The target was the JAB domain-containing protein from Shinella kummerowiae.

Target sequence: MKDELRSKRSAALPDETGGSLMGMIDFERRRIDVVGALAPPPDSVGTTGSFIRGVSKLKMDIEAAASRAGNQIRYIGEWHSHPEGMSSAPSKTDLAQILKLKHAMEIEGLPAISVIVAEKSVSVLIGGPEGAVHG

Starting minibinder sequence: GYEDIESVEFEELRDGDIVAYALVLHMKDGETLRIVFVGEGPNSRIRAAMEDIAAEVRARKGEPDDDLSHLLGDDFTVEWDPAN

Predicted structure:
Amino acid sequence: MKDELRSKRSAALPDETGGSLMGMIDFERRRIDVVGALAPPPDSVGTTGSFIRGVSKLKMDIEAAASRAGNQIRYIGEWHSHPEGMSSAPSKTDLAQILKLKHAMEIEGLPAISVIVAEKSVSVLIGGPEGAVHG
Amino acid sequence: GYEDIESVEFEELRDGDIVAYALVLHMKDGETLRIVFVGEGPNSRIRAAMEDIAAEVRARKGEPDDDLSHLLGDDFTVEWDPAN
């Protein structure tokens, strides 16, 4: 997984890139396994200092990825890259975005997940739902 | 496992009402892994839990540990706490 994200990062340098994460949820163990990453939608915008994920065909791409895995995986979060010379430390914008995702994911009782990939560092951001595990 | 960790740090980040708690793992191969919990204000339970994890990592550096390997490996597994 990490090597896959770094390959996508390298192909887009010096611009940031990103996309949606797909994975598996085990509610009993309170675990989410990150399995794959989707290509950025074609209306996505990456610059040397930002990435904005588009929405063109996104629902279709998520459904297609889930179908290829026998419906065992689903959308679980977001990822994006930081260019050369930047660490994976989240910016203020990155923090605001994970909180926005947290509010969207709370409807399903799931945490929000965002992964930031840099040359020699990775950050996994988690916005947990309050009382997130229902059991 | 723990044997791959050179050092660990705990950081608190605050921007207005946004409070994030980061466990920063500096790996022996030169990689850095950050595990960041982001909330809408201070969360003493998450802070204490992450500080305990950091202390345990420092105490057990160089020992095998399969309970934390999922946070440090090439494949990602995210766990969440029912208290948050």

All structures and binding outcomes described here were computed, and none was measured.

## Candidate 1: T32Y and G39M

Together, T32Y and G39M had no expected effect on affinity. On the binder's third strand, Tyr32 kept threonine's backbone hydrogen bonds to target Lys120 and Val122 and its contact with Ser121. Met39, like the glycine before it, only grazed target Leu99. The pose shifted, but neither larger side chain found a new partner, and the starting design remained the parent.

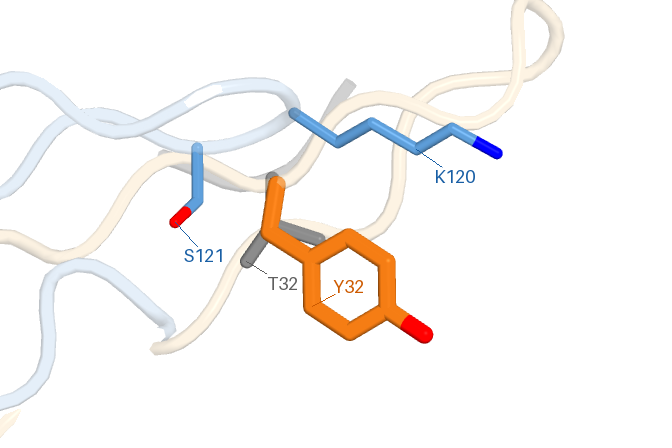
T32Y beside target Lys120 and Ser121, with the old side chain gray, the new one orange and target residues blue. These views use one predicted model apiece and draw its polar contacts as dashes; the text counts only contacts that most of the models share.

## Candidate 2: T77S

Introducing T77S left predicted binding steady. On the binder's fourth strand, threonine had rested against target Arg31 and hydrogen-bonded to Asp33. Serine, which retains the hydroxyl, did both and added a hydrogen bond to Arg31. The methyl group seemed dispensable, but the swap was not kept.

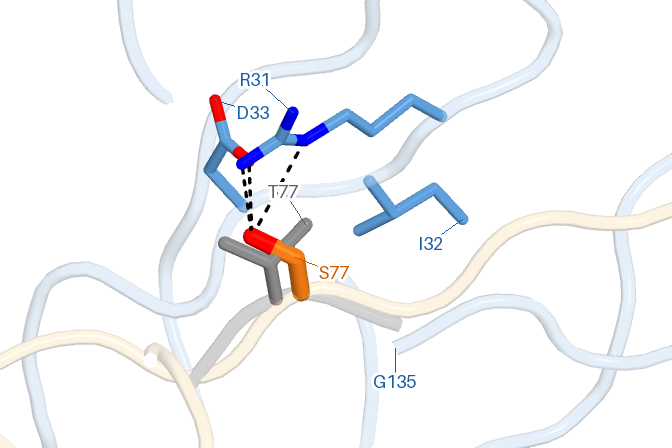
T77S with target Arg31, Ile32, Asp33 and Gly135.

## Candidate 3: V36Y and V38F

Applied to the parent, V36Y and V38F disfavored modelled binding and were dropped. The binder's two valines had paired its third strand with the target backbone at Val124 and Ile126, with Val36 against target Leu125 and Val38 against Leu95, Ile98 and Leu99 of a target helix. The variant could not be placed reliably, so there were no new contacts to inspect. One or both rings may have been too bulky for this hydrophobic surface.

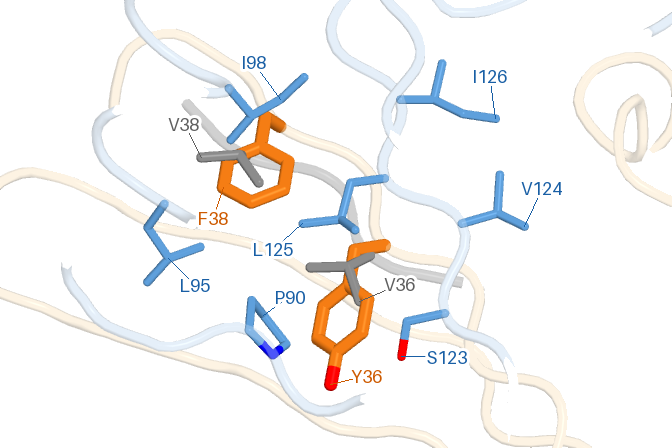
V38F and V36Y with target Pro90, Leu95, Ile98 and Ser123 through Ile126.

## Candidate 4: T32I and F76L

The sequence containing T32I and F76L was predicted to bind with unchanged tightness. Binder Ile32 preserved the strand pairing, as tyrosine had, suggesting that the backbone mattered most there. In a binder loop, Leu76 held on to target Val34 but exchanged the ring's contacts with Met1, Val122 and Val124 for Lys2 and Val115. Neither swap was retained.

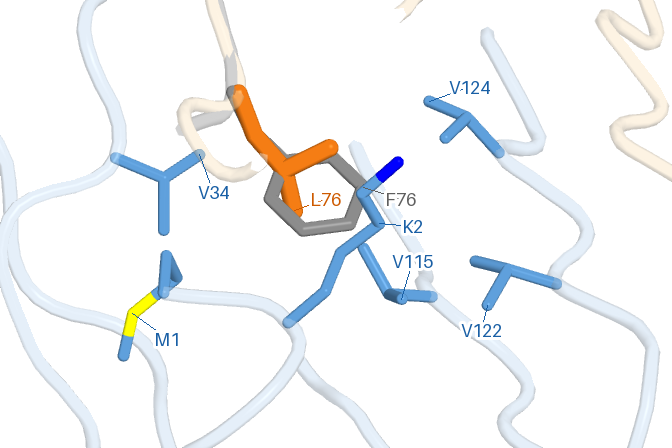
F76L among target Met1, Lys2, Val34, Val115, Val122 and Val124.

## Candidate 5: D15S and D74R

The variant with D15S and D74R was computed to be as good a binder as the parent. On the binder's first strand, Ser15 still lay against target Lys92. In the loop, Arg74 gave up aspartate's backbone hydrogen bond to target Lys2 and found no lasting partner, but the like-charge approach to target Asp3 also disappeared. Those effects may have cancelled, and the parent stood.

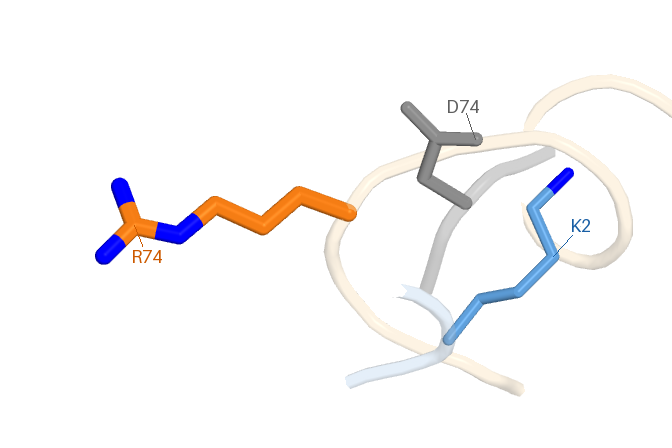
D74R near target Lys2.

## Candidate 6: R34N

R34N was probably indistinguishable from the parent in predicted affinity. Binder Asn34 kept the third strand's backbone bonds to target Val122 and Val124. The shorter side chain no longer reached target Ala89, but the residue gained a hydrogen bond to Ser123. A positive charge appeared unnecessary here, though arginine stayed in the parent.

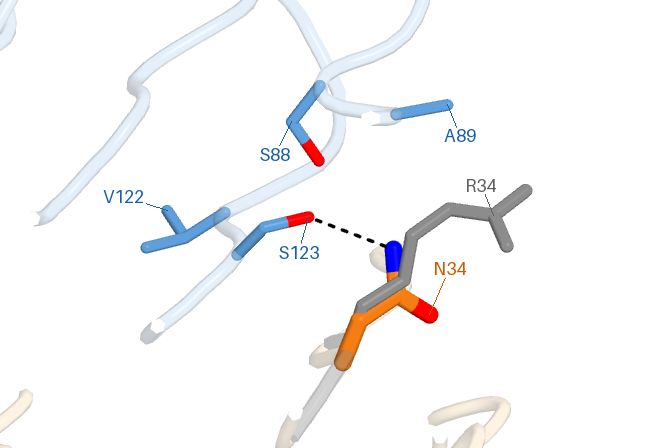
R34N with target Ser88, Ala89, Val122 and Ser123.

## Candidate 7: R34H and P82T

From R34H with P82T, no effect on affinity was expected. Binder His34 also preserved the strand pairing while losing target Ala89. Near the binder's C terminus, Thr82 only brushed target Arg30, against which proline had rested. Neither contact seemed decisive, and both swaps were set aside.

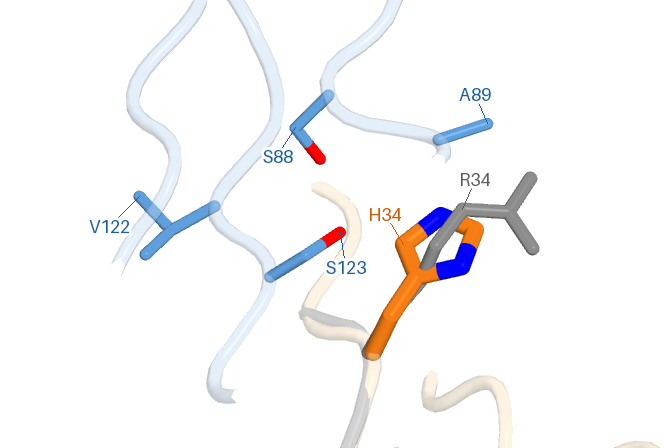
R34H with target Ser88, Ala89, Val122 and Ser123.

## Candidate 8: G39W and T77Q

With G39W and T77Q introduced, modelled binding held steady. Binder Trp39 reached Glu130 in a target loop, whereas glycine had only skimmed Leu99. Binder Gln77 kept a hydrogen bond to target Asp33 but lost the contact with Arg31. The exchange brought no net benefit, so the parent was unchanged.

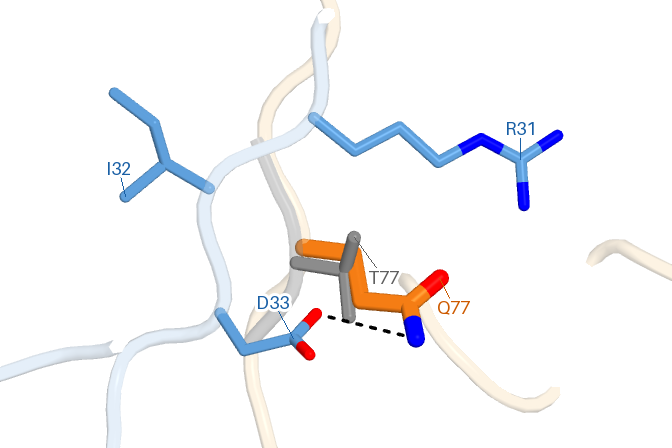
T77Q beside target Arg31, Ile32 and Asp33.

## Candidate 9: E31R

Applied to the parent, E31R was binding-neutral in the prediction and was not adopted. Binder Glu31, on the third strand, had formed a salt bridge with target Arg6, so arginine put two positive charges close together. The pose shifted, and binder Asp74 gained a salt bridge to target Arg30 while binder Val38 left target Leu95 and Leu99. The new bridge may have compensated, but the contacts did not fully explain the tolerance.

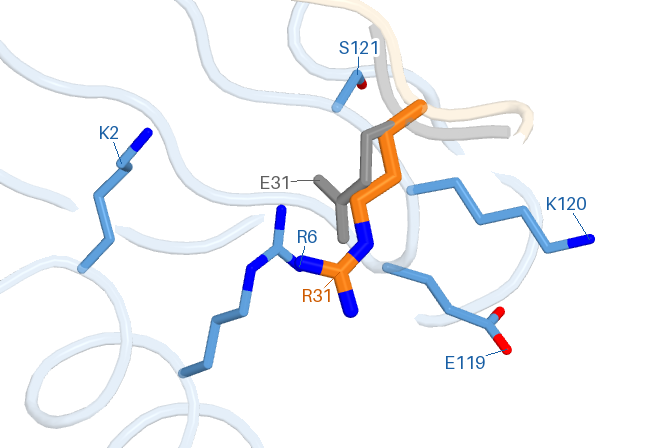
E31R among target Lys2, Arg6, Glu119, Lys120 and Ser121.

## Candidate 10: F37I and D81L

The sequence containing F37I and D81L was predicted to bind more tightly and became the parent. On the binder's third strand, Ile37 met target Ile126 as phenylalanine had. In the binder's tail, Asp81 had lacked a stable partner, whereas Leu81 lay against target Asp33 and made a backbone hydrogen bond with Met1. The pose moved, and binder Val78 gained target Val124. Removing a negative charge may have eased the approach to Asp33, although neither swap was tested alone.

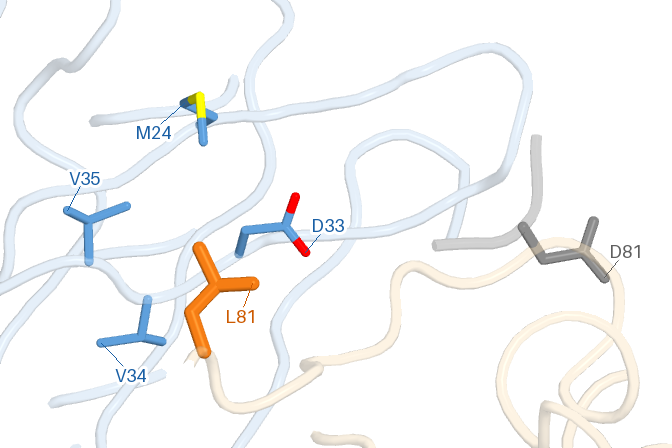
D81L with target Met24, Asp33, Val34 and Val35, the old binder laid onto the new pose.

## Candidate 11: I37Y and T77S

The variant with I37Y and T77S was a better predicted binder than the parent, and both swaps were carried forward. Binder Tyr37 stayed against target Ile126. As the pose shifted again, binder position 77 traded backbone bonds with target Arg30 and Ile32 for hydrogen bonds to Arg31 and Asp33, and the backbone of binder Trp80 gained a bond to Arg30. T77S alone had been neutral, which hinted at tyrosine or the combination, but that comparison had used a different parent.

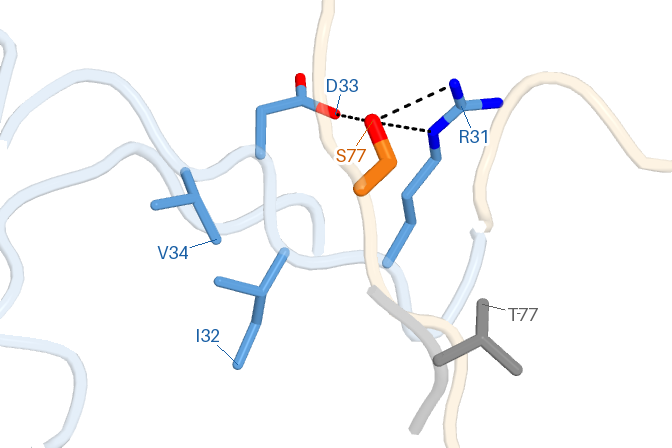
T77S with target Arg31 through Val34, the old binder superposed on the new pose.

## Candidate 12: R34K and Y37F

R34K with Y37F gave far looser predicted binding than the parent, and the pair was discarded. Binder Lys34 kept the strand pairing but lost target Ala89, while Phe37 still met target Ile126. In the altered pose, binder Trp80 lost its added bond to target Arg30. Losing Ala89 had been harmless earlier, so the missing tyrosine hydroxyl was a plausible cause. It had shown no hydrogen bond to the target, however, and lysine could not be excluded.

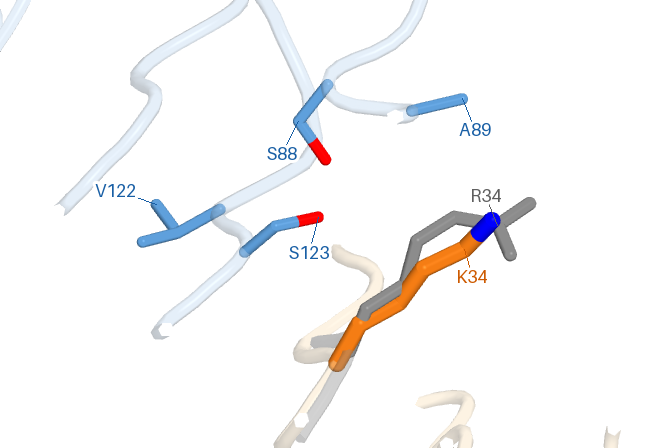
R34K with target Ser88, Ala89, Val122 and Ser123.

## Candidate 13: D15N and L81K

The computed effect of D15N and L81K on affinity was strongly detrimental, and neither was kept. Binder Asp15 formed a salt bridge with target Lys92 in this parent, and neutral asparagine bonded to that residue's backbone instead. Binder Leu81 had by now only grazed target Arg30, and Lys81 made similarly faint contact with Pro129. Binder Val78 lost target Val124, and Trp80 lost its added bond to target Arg30. Serine at position 15 had been tolerated earlier, so the lost charge was an uncertain explanation.

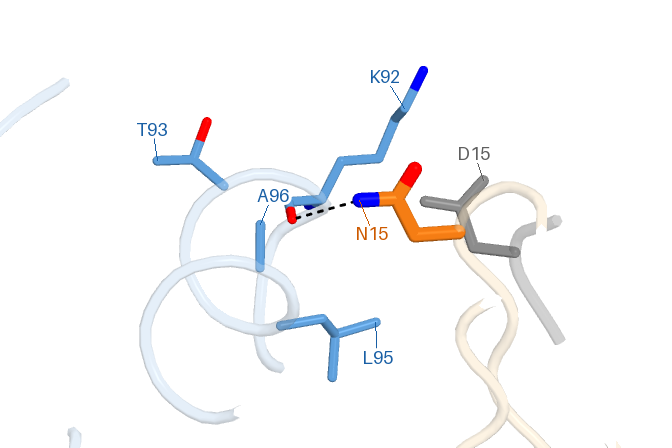
D15N beside target Lys92, Thr93, Leu95 and Ala96.

## Candidate 14: L81Q

Introducing L81Q loosened predicted binding, so leucine stayed. Binder Gln81 made a backbone hydrogen bond with target Glu130, and further contacts appeared along the target's C terminus. Yet the binder again lost the Val78 contact with target Val124 and the added Trp80 bond to target Arg30. Since leucine itself hardly met the target, it may have helped by positioning the fourth strand in a way that glutamine and lysine did not.

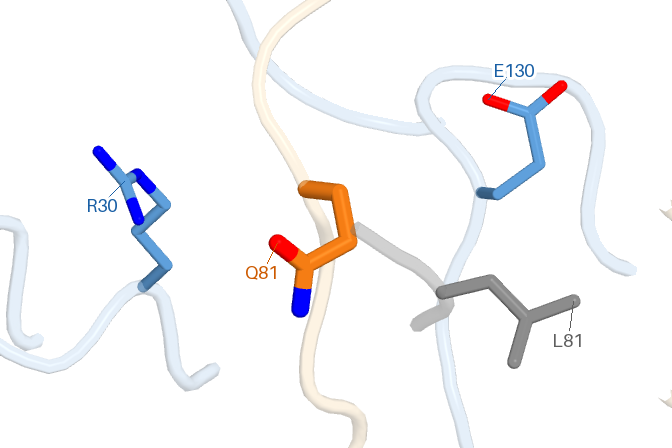
L81Q with target Arg30 and Glu130, the old binder laid onto the new pose.

## Candidate 15: I18V

Applied to the parent, I18V disfavored modelled binding and was rejected. From the binder's second strand, Ile18 had reached Leu95 and Leu99 on the target helix. Valine, one carbon smaller, made no persistent contact, and binder Glu40 and Val78 also lost target Leu99 and Val124, respectively. This hydrophobic patch apparently needed isoleucine's reach.

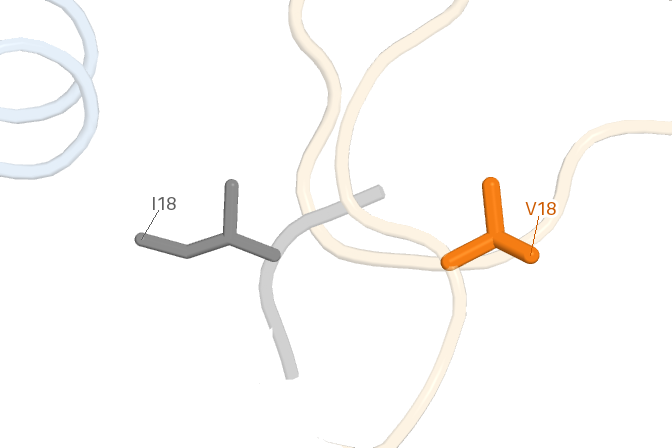
I18V, with no target residue close enough to be drawn.

## Candidate 16: E79I

The sequence containing E79I was predicted to bind more tightly, and the swap was kept. On the binder's fourth strand, both glutamate and isoleucine lay against target Arg31, but glutamate had made no salt bridge with it. Isoleucine favors strands and may have better suited the arginine's aliphatic stem. The nearby binder loop also changed partners: Asp74 formed a salt bridge with target Arg31 and Asp75 bonded to the backbone of target Met1 and Lys2, while Phe76 lost its packing against target Val34 and Val115.

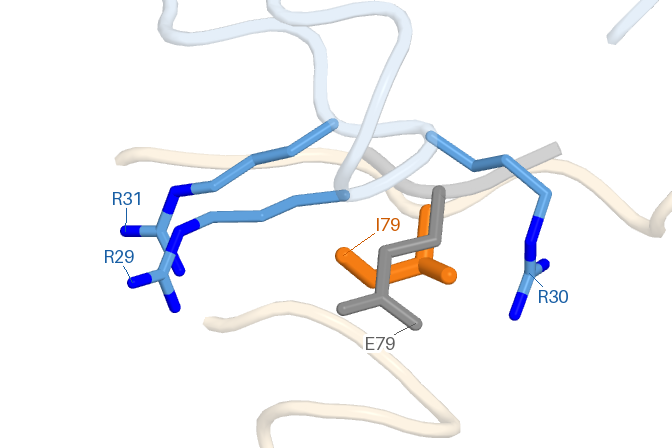
E79I beside target Arg29, Arg30 and Arg31.

## The final design and what the target favored

Candidate 16 was the best overall, with far better predicted binding than the start. It carried F37Y, T77S, E79I and D81L.

Final sequence: GYEDIESVEFEELRDGDIVAYALVLHMKDGETLRIVYVGEGPNSRIRAAMEDIAAEVRARKGEPDDDLSHLLGDDFSVIWLPAN

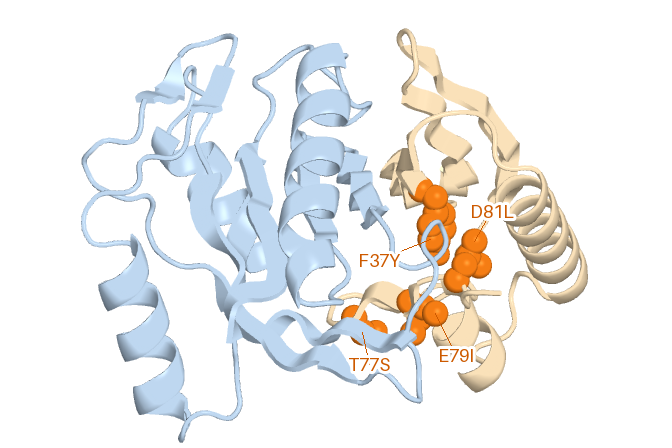
The final complex, with the target pale blue, the binder pale orange and side chains that differ from the start as orange spheres.

The predictions favored a binder that paired backbones with the target in two places. Binder positions 32, 34, 36 and 38 ran along target Lys120 to Ile126, while positions 76, 78 and 80 bonded to target Val34, Ile32 and Arg30. Hydrophobic side chains accompanied this pairing: binder Ile18 and Val38 against the target helix around Leu95, Val78 against target Ile113, Val124 and Ile126, and Trp80 among target Ile25, Phe27, Ile32 and Pro111. Positions 78 and 80 were never varied, so their importance was inferred from contacts.

On the binder, single swaps supported isoleucine at 18 and 79 and leucine at 81. Tyrosine at 37, serine at 77 and aspartate at 15 had support only from paired swaps, while positions 32 and 39 tolerated larger residues without gain. The predictions argued against shortening Ile18, making position 81 polar, combining Lys34 with Phe37, or placing aromatic rings at both 36 and 38, where compact valines were preferred.